Substitutions in a minibinder against a Pseudonocardia cupin domain-containing protein

The target is a cupin domain-containing protein from Pseudonocardia.

Target sequence, possibly one domain of the protein: MIRTGLDEITVLATSSQTGGALFAMQIRMPPGGGPPVMHRHDPGEVYYVQSGEFTFYIGGADDPDRRRVTARAGDAVPLAGRTPHTVRNESSEDAVAFVVHAPGAPMEGFLRAVAALEGRPGIDEVLVVAERNGIELLGPIP

Starting minibinder sequence: RRFFDADDFVSNPEFRDAFREFLRLYREARRRGDPDPAPYILEPFSEPARRFIQYLFRYFFFGDPPPLLQ

This is the structural model for those sequences.
């Protein structure tokens, strides 16, 4: 179990278990959960929604094709690598999804490094963790 | 949503612009090799903008909600 923000992450398959190819997890976002910051990274990812409702913000501020997508149980949402995005739970109920990242190491490394931070780390400490794991923080949701 | 739905924080262009500018300056300082640039970058920002950025990161990483806005 990894906690980040309000969210709970259960690791289902590590990067090493798939020879580096995949990192698989389940995420539970309570109401108001999900990163409030647009971000980008080289791996692609797919959400398969198991319950509740997720809101995906896809595309950066200058992207004329940027979109907001709501997904519910049974929906799959692919996100290509290097696509600016974030995923939120803007509903009043818990949202749960199966999520895969390919290749696995950047997101697994980021989540494990955040979980290993102790005490009350400052802004510099958390941003260095993102930088070291190839997670670019881009700004507010457009 | 209530986390960012307070009129002063979510809809305020100053806070959104400050966050974008903070990230730009932070990235530049890190490229120059500055190990701890965040306090210096935040110093010239307005107090509300500094608080917004600090609370956003605390919320993002640790789930600490900002104080309720009146």
């Amino acid at each position: 179990m990894i906690r980040t923000g309000l969210d709970e992450i259960t690791v289902l398959a590590t990067s090493s278990q798939t020879g580096g190819a995949l990192f698989a997890m389940q995420i539970r976002m309570p109401p108001g959960g999900g990163p409030p910051v647009m971000h980008r990274h080289d791996p692609g990812e797919v959400y398969y929604v198991q319950s509740g409702e997720f809101t995906f913000y896809i595309g950066g501020a200058d992207d004329p094709d940027r979109r907001r997508v709501t997904a519910r149980a049974g929906d799959a949402v692919p996100l290509a690598g290097r696509t600016p995005h974030t995923v939120r739970n803007e509903s009043s109920e818990d949202a749960v999804a199966f999520v895969v990242h390919a290749p696995g190491a950047p997101m697994e490394g980021f989540l494990r490094a955040v979980a290993a931070l102790e005490g009350r780390p400052g802004i510099d400490e958390v941003l260095v963790v993102a930088e070291r794991n190839g997670i670019e923080l881009l700004g507010p949701i457009p | 949503r209530r986390f960012f739905d307070a009129d002063d924080f979510v809809s305020n262009p100053e806070f959104r612009d400050a966050f974008r500018e903070f990230l730009r300056l932070y990235r530049e300082a890190r490229r120059r090799g500055d190990p701890d640039p965040a306090p210096y970058i935040l110093e010239p920002f307005s107090e509300p903008a500094r608080r917004f950025i600090q609370y956003l990161f605390r919320y993002f990483f640790f789930g600490d909600p900002p104080p309720l806005l009146q």

All structures and changes in binding described here are computational predictions, not experimental observations.

The first mutant, P39E, ranks higher than the starting design. Binder position 39 lies in helix 3 and only grazes target D124, whether as proline or as glutamate, so the contacts do not explain the gain. Replacing proline restores a backbone NH and may suit the helix better. This mutant becomes the baseline, the best design so far, on which further substitutions are made.

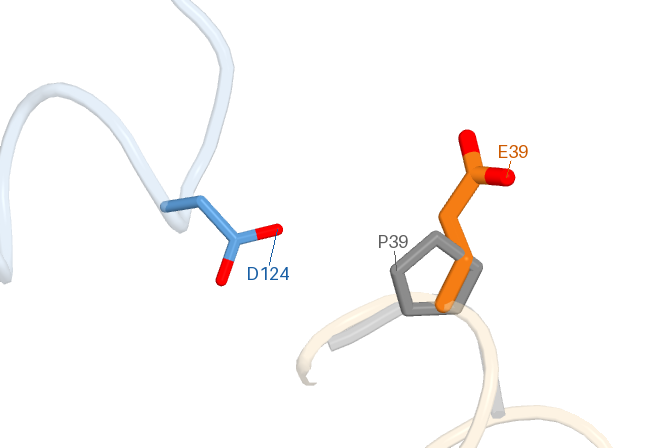
P39E beside target D124, with the old side chain in gray, the new one in orange and the target in blue. Throughout, dashed lines are the polar contacts of just the one model drawn; the description keeps to bonds found in a majority of the models.

With Y26W+R27K+D36S, predicted affinity rises over the baseline. In binder helix 2, W26 keeps the tyrosine's hydrogen bond to target D124 and its packing against L127, while the larger ring also reaches V128 and E131. Binder K27, like the arginine, hydrogen-bonds to the backbone of target L137. The loop substitution D36S removes a negative charge close to target D124. Broader packing and reduced repulsion are both plausible causes, but neither is isolated here. All three substitutions are carried forward.

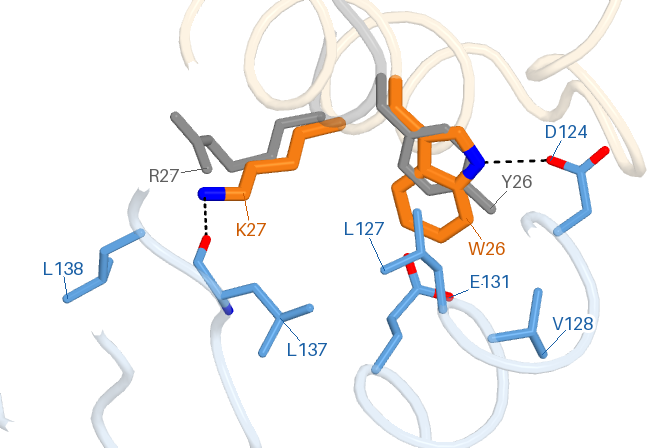
Y26W and R27K with target D124, L127, V128, E131, L137 and L138.

I53N is inferior to the baseline by the score. Both side chains at this helix 4 position make only marginal contact with target I123, so the interface offers no clear explanation. A polar amide in place of isoleucine may disturb the binder's own hydrophobic packing. I53 is retained.

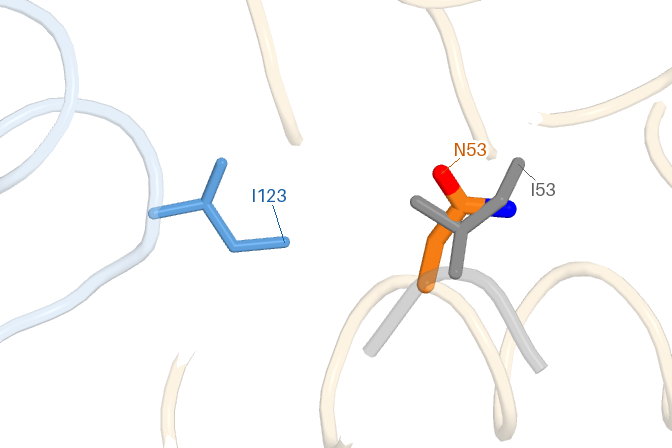
I53N near target I123.

F19V leaves predicted binding about the same. The phenylalanine in helix 2 rests against target V37, G139 and P140, whereas the shorter valine reaches only P140. Elsewhere, binder R30 gains packing with target E131 and binder Q54 with target I123, while binder F57 trades target I123 for L137. These adjustments may offset the loss of the ring. The baseline is unchanged.

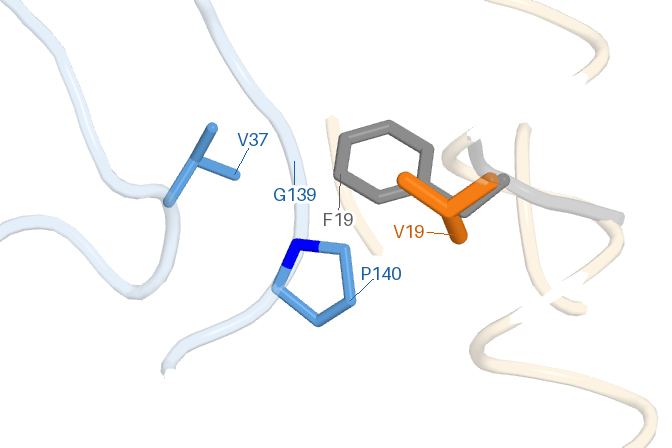
F19V with target V37, G139 and P140.

The F9H mutant ranks about level with the baseline. F9, in binder helix 1, lies against target P140, but histidine holds no stable contact with the target. A salt bridge also appears between binder K27 and target E136. The contact from position 9 therefore seems dispensable or readily compensated, and the substitution is not adopted.

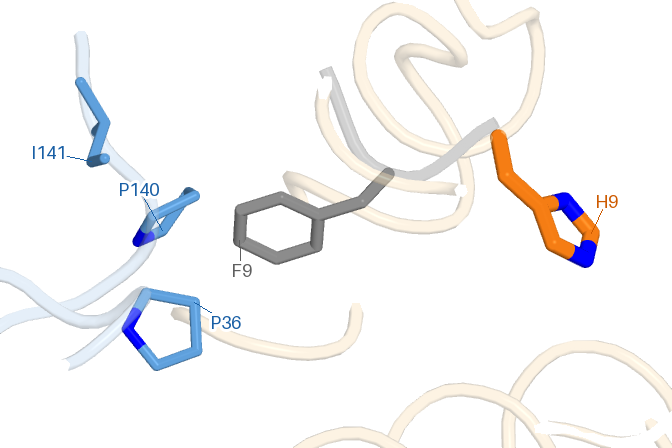
F9H with target P36, P140 and I141.

Predicted affinity is essentially unchanged by A38S. In helix 3, alanine packs against target I123 and forms a hydrogen bond from its backbone to target D124. Serine preserves both and adds a side-chain hydrogen bond to D124. The new bond may do little more than replace those that the two groups would make with water. The baseline keeps A38.

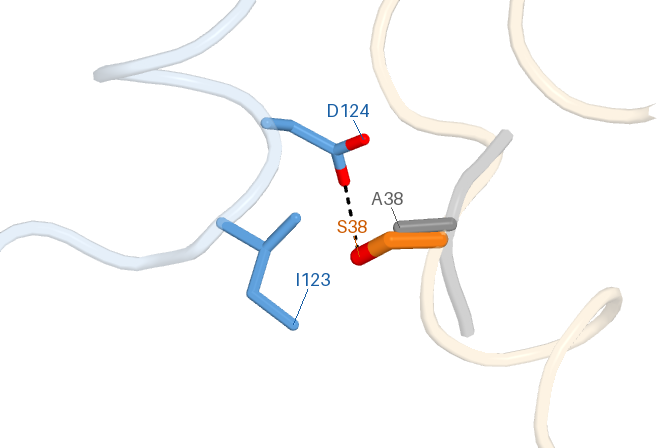
A38S with target I123 and D124.

S11A makes no appreciable difference to the ranking. Neither serine nor alanine at this helix 1 position engages the target steadily, which is consistent with the outcome, although binder R30 picks up some packing against target E131. The substitution is not carried forward.

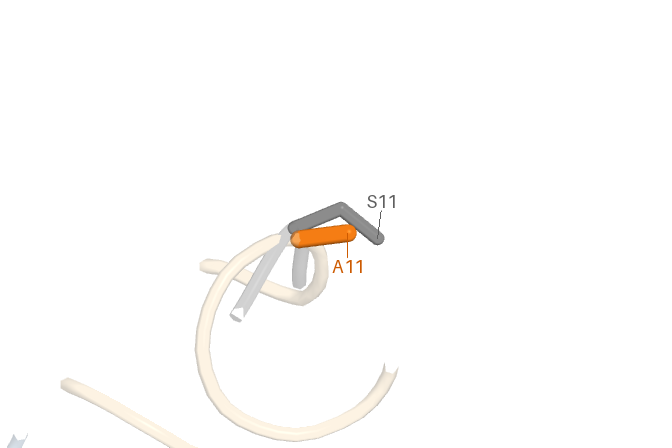
S11A, with no target residue near enough to be shown.

The modelled interaction gets much weaker with R30N+A38P+L56E. In helix 2, N30 loses the arginine's salt bridge to target E131. In helix 3, P38 packs against target I123 and D124, but proline has no backbone NH, and the hydrogen bond to D124 disappears. In helix 4, E56 puts a charge where leucine covered the nonpolar target residues P36 and V37, and it only brushes P36. Binder W26 also loses its hydrogen bond to target D124. Each substitution removes a plausible source of binding, so the loss cannot be assigned to any one. The mutant is discarded.

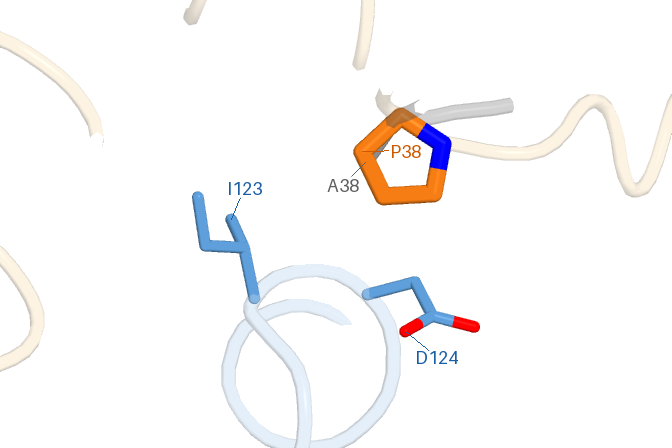
A38P with target I123 and D124.

P37I+E39Y+F61H ranks far lower than the baseline. The mutant cannot be placed on the target with confidence, so its contacts are unknown. In the baseline, P37 and E39 of helix 3 scarcely reach target D124, while F61 of helix 4 packs against target F110, V114 and V126 and shares a backbone hydrogen bond with G5. A more polar histidine may suit that hydrophobic patch poorly, though the helix 3 substitutions could also contribute. None is kept.

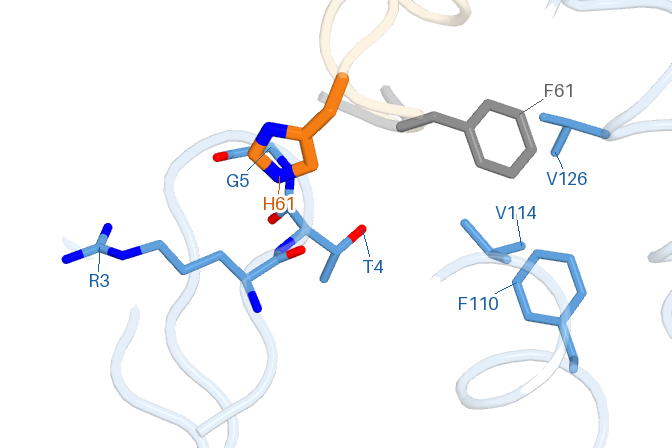
F61H with target residues including G5, F110, V114 and V126.

For F57L, predicted binding is stronger than for the baseline. Phenylalanine in helix 4 contacts target I123 and L127, and leucine keeps only I123. Meanwhile, binder K27 gains packing and a salt bridge with target E136, and binder R30 gains packing with target E131. Binder R58 is no longer close to the like charge of target R120, although it loses a hydrogen bond to the backbone of P121, and binder L56 loses its packing with target P36. The benefit may thus be indirect, with the smaller side chain letting the helices settle differently. This mutant becomes the new baseline.

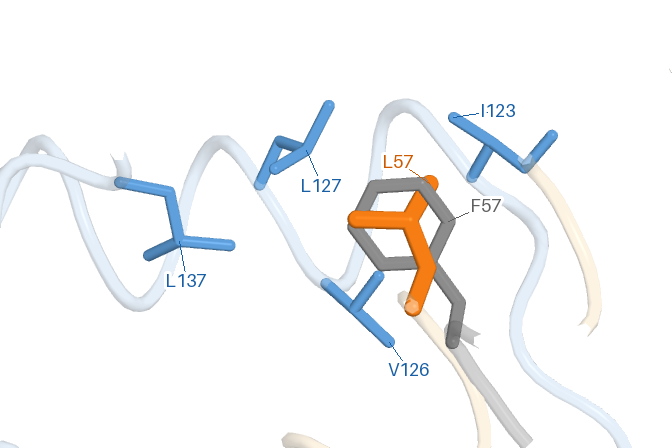
F57L with target I123, V126, L127 and L137.

R20V is comparable to the baseline by the score. The arginine in helix 2 only skims target L138, G139, P140 and P142, and valine stays similarly loose beside the first three. Binder L56 regains packing with target P36, while binder Y59 loses a hydrogen bond to target R88. Position 20 appears peripheral, and R20 stays.

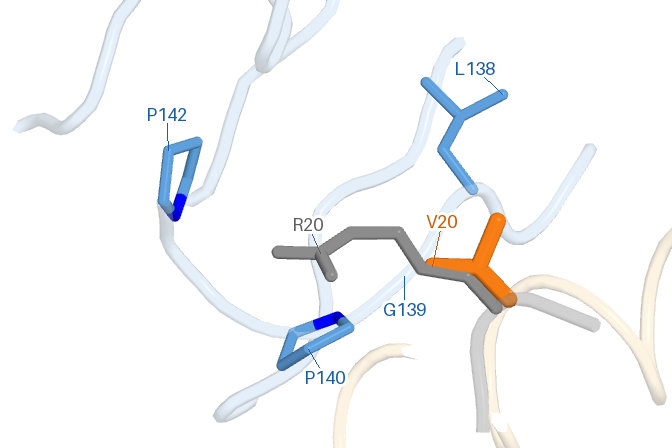
R20V with target L138, G139, P140 and P142.

Predicted affinity falls sharply with L23Q+L56Y+F61Y. In helix 2, Q23 exchanges the leucine's packing against target L137 and L138 for a hydrogen bond to the L137 backbone. In helix 4, Y56 extends from target V37 to P36 and P140. Binder Y61 keeps target F110, V114 and V126 and gains a backbone hydrogen bond with G5, but no longer reaches L127, A130 or L137. The salt bridge from binder K27 to target E136 is also lost. Placing polar groups on these nonpolar surfaces may cost more than the new bonds return, but the individual effects are unresolved. The baseline stands.

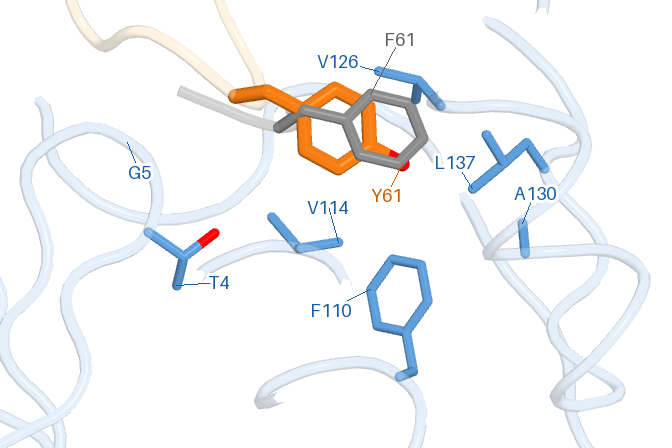
F61Y with target residues including G5, F110, V114, V126, A130 and L137.

R16M+F22W+K27R, all in helix 2, is markedly inferior by the score. M16 lies against target P140 and P142 but cannot donate the arginine's hydrogen bond to the backbone of I141. W22 retains target L127 and gives up I123. Restoring arginine at binder position 27 preserves the bond to the backbone of target L137, yet forfeits the packing and salt bridge with E136. The result may reflect several of these losses together, and the mutant is set aside.

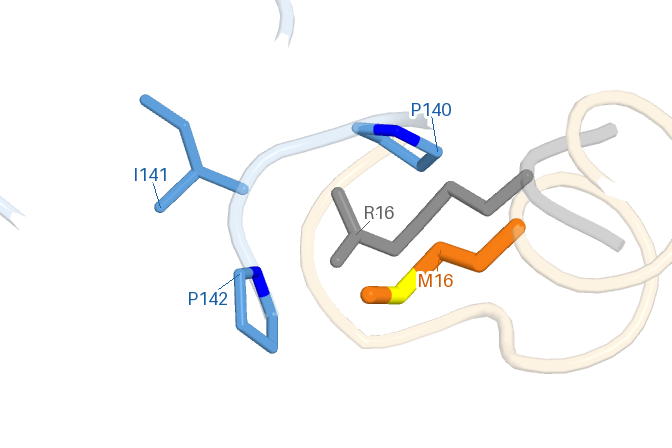
R16M with target P140, I141 and P142.

W26L makes predicted binding much weaker. Leucine still contacts target L127, but it lacks the indole NH that bonds to D124 and does not span V128 and E131. Neighboring contacts in helix 2 also give way: binder F22 leaves target I123, and binder K27 loses its hydrogen bond to target L137. This single substitution suggests that the site favors a large ring bearing a hydrogen-bond donor, which both tryptophan and the original tyrosine provide. W26 is retained.

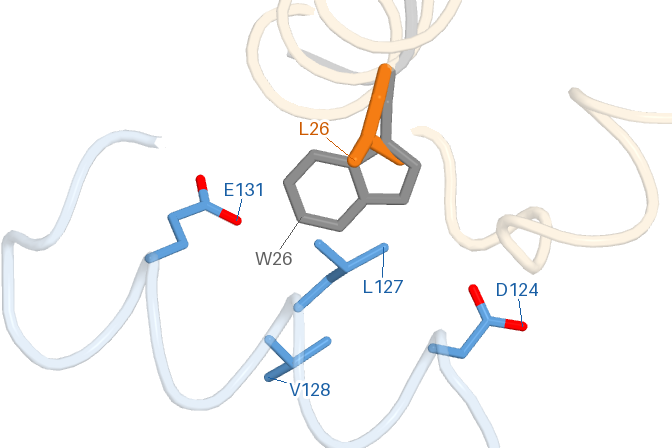
W26L with target D124, L127, V128 and E131.

The F19T+A38G+F62R mutant ranks far below the baseline. Binder T19 keeps only target P140, as valine did without a net penalty. Binder G38 preserves the backbone hydrogen bond to target D124 but has no methyl group to set against I123. In helix 4, R62 abandons the phenylalanine's contacts with target V114, L117, P121 and V126 and lies against the positively charged R120. Exchanging hydrophobic packing for repulsion is a plausible cost, although F62R is not tested alone. The baseline is kept.

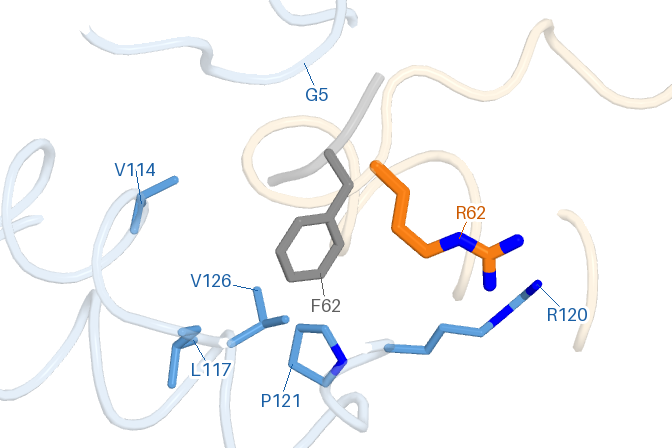
F62R with target residues including V114, L117, R120, P121 and V126.

With S36T, the modelled interaction gets far weaker. Serine and threonine in this binder loop both make only glancing contact with target D124, so the direct contacts do not account for the drop. Among the changes elsewhere, binder E39 comes close to the like charge of target D124, binder F22 loses target I123, and binder Y59 loses its hydrogen bond to target R88. The branched threonine may alter the loop and displace the adjoining helices. S36 remains.

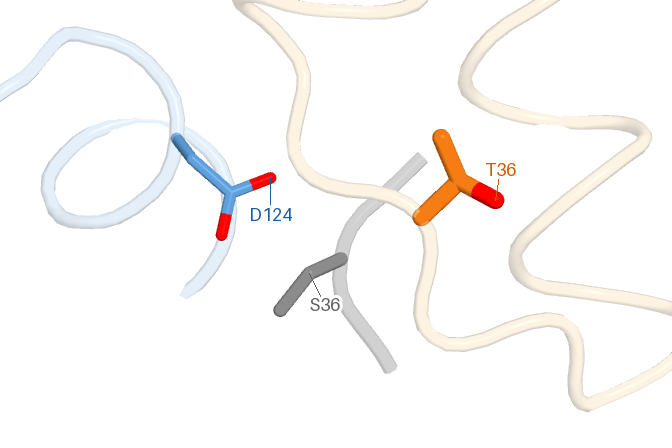
S36T near target D124.

G63F has no clear effect on predicted affinity. The loop glycine sits at the edge of target G5 and L6, and phenylalanine finds no lasting contact, while binder F61 loses its packing against target V114. An added hydrophobic ring seems to offer little without a surface to cover. The substitution is not adopted.

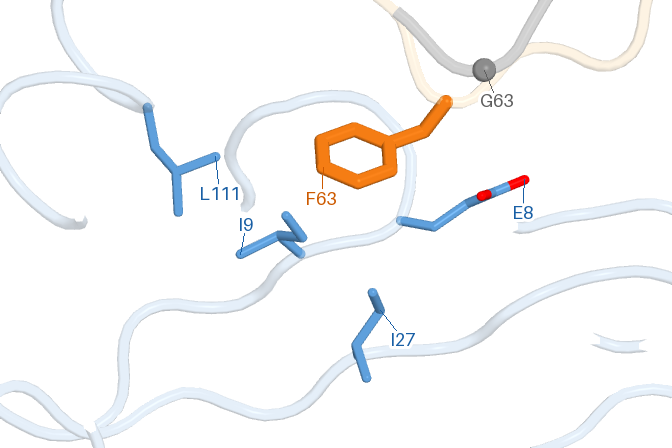
G63F, with the old binder superimposed on the new pose and target E8, I9, I27 and L111 shown.

The best design overall is Y26W+R27K+D36S+P39E+F57L. It ranks far higher than the starting design, and its interface is predicted with confidence.

Final sequence: RRFFDADDFVSNPEFRDAFREFLRLWKEARRRGDPSPAEYILEPFSEPARRFIQYLLRYFFFGDPPPLLQ

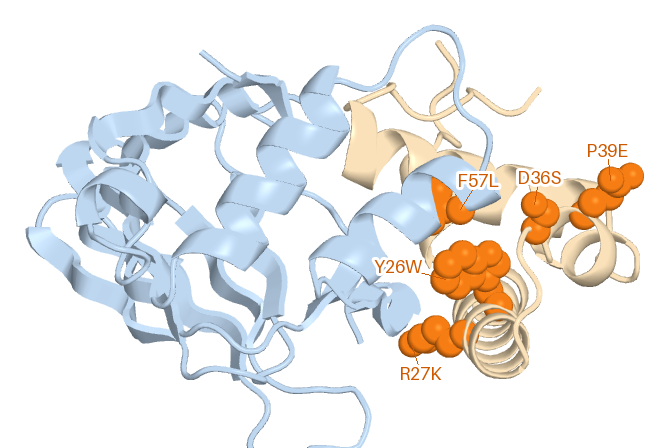
The final complex, with the target in pale blue, the binder in pale orange and the side chains that differ from the start as orange spheres.

The predictions favor a binder with a broad hydrophobic face bordered by well-placed polar groups. On helix 4, F60 covers target P35, V37, H39, F110 and L137, while binder F61 and F62 together cover the patch that includes target F110, V114, L117, P121 and V126. Leucines at binder positions 56 and 57 meet target V37 and I123, respectively, with leucine preferred to phenylalanine at 57, and binder Y59 hydrogen-bonds to target G32 and R88. On helix 2, position 26 is best served by a large aromatic donor that links target D124 with L127, V128 and E131, alongside nonpolar binder residues at 22 and 23. Basic side chains at binder positions 27 and 30 pair with target E136 and E131, and binder R16 bonds to the backbone of target I141. Near target D124, the favored design has serine at 36, glutamate at 39, and at 38 a small residue with a free backbone NH.

The predictions argue most directly against leucine at binder position 26, threonine at 36 and asparagine at 53. On the less specific evidence of combined substitutions, they also disfavor polar or charged replacements at 23, 56, 61 and 62, proline or glycine at 38, and loss of the arginines at 16 and 30. Like charges close to target D124 or R120 appear best avoided. The single substitutions tried at binder positions 9, 11, 19, 20 and 63 are tolerated but bring no predicted gain.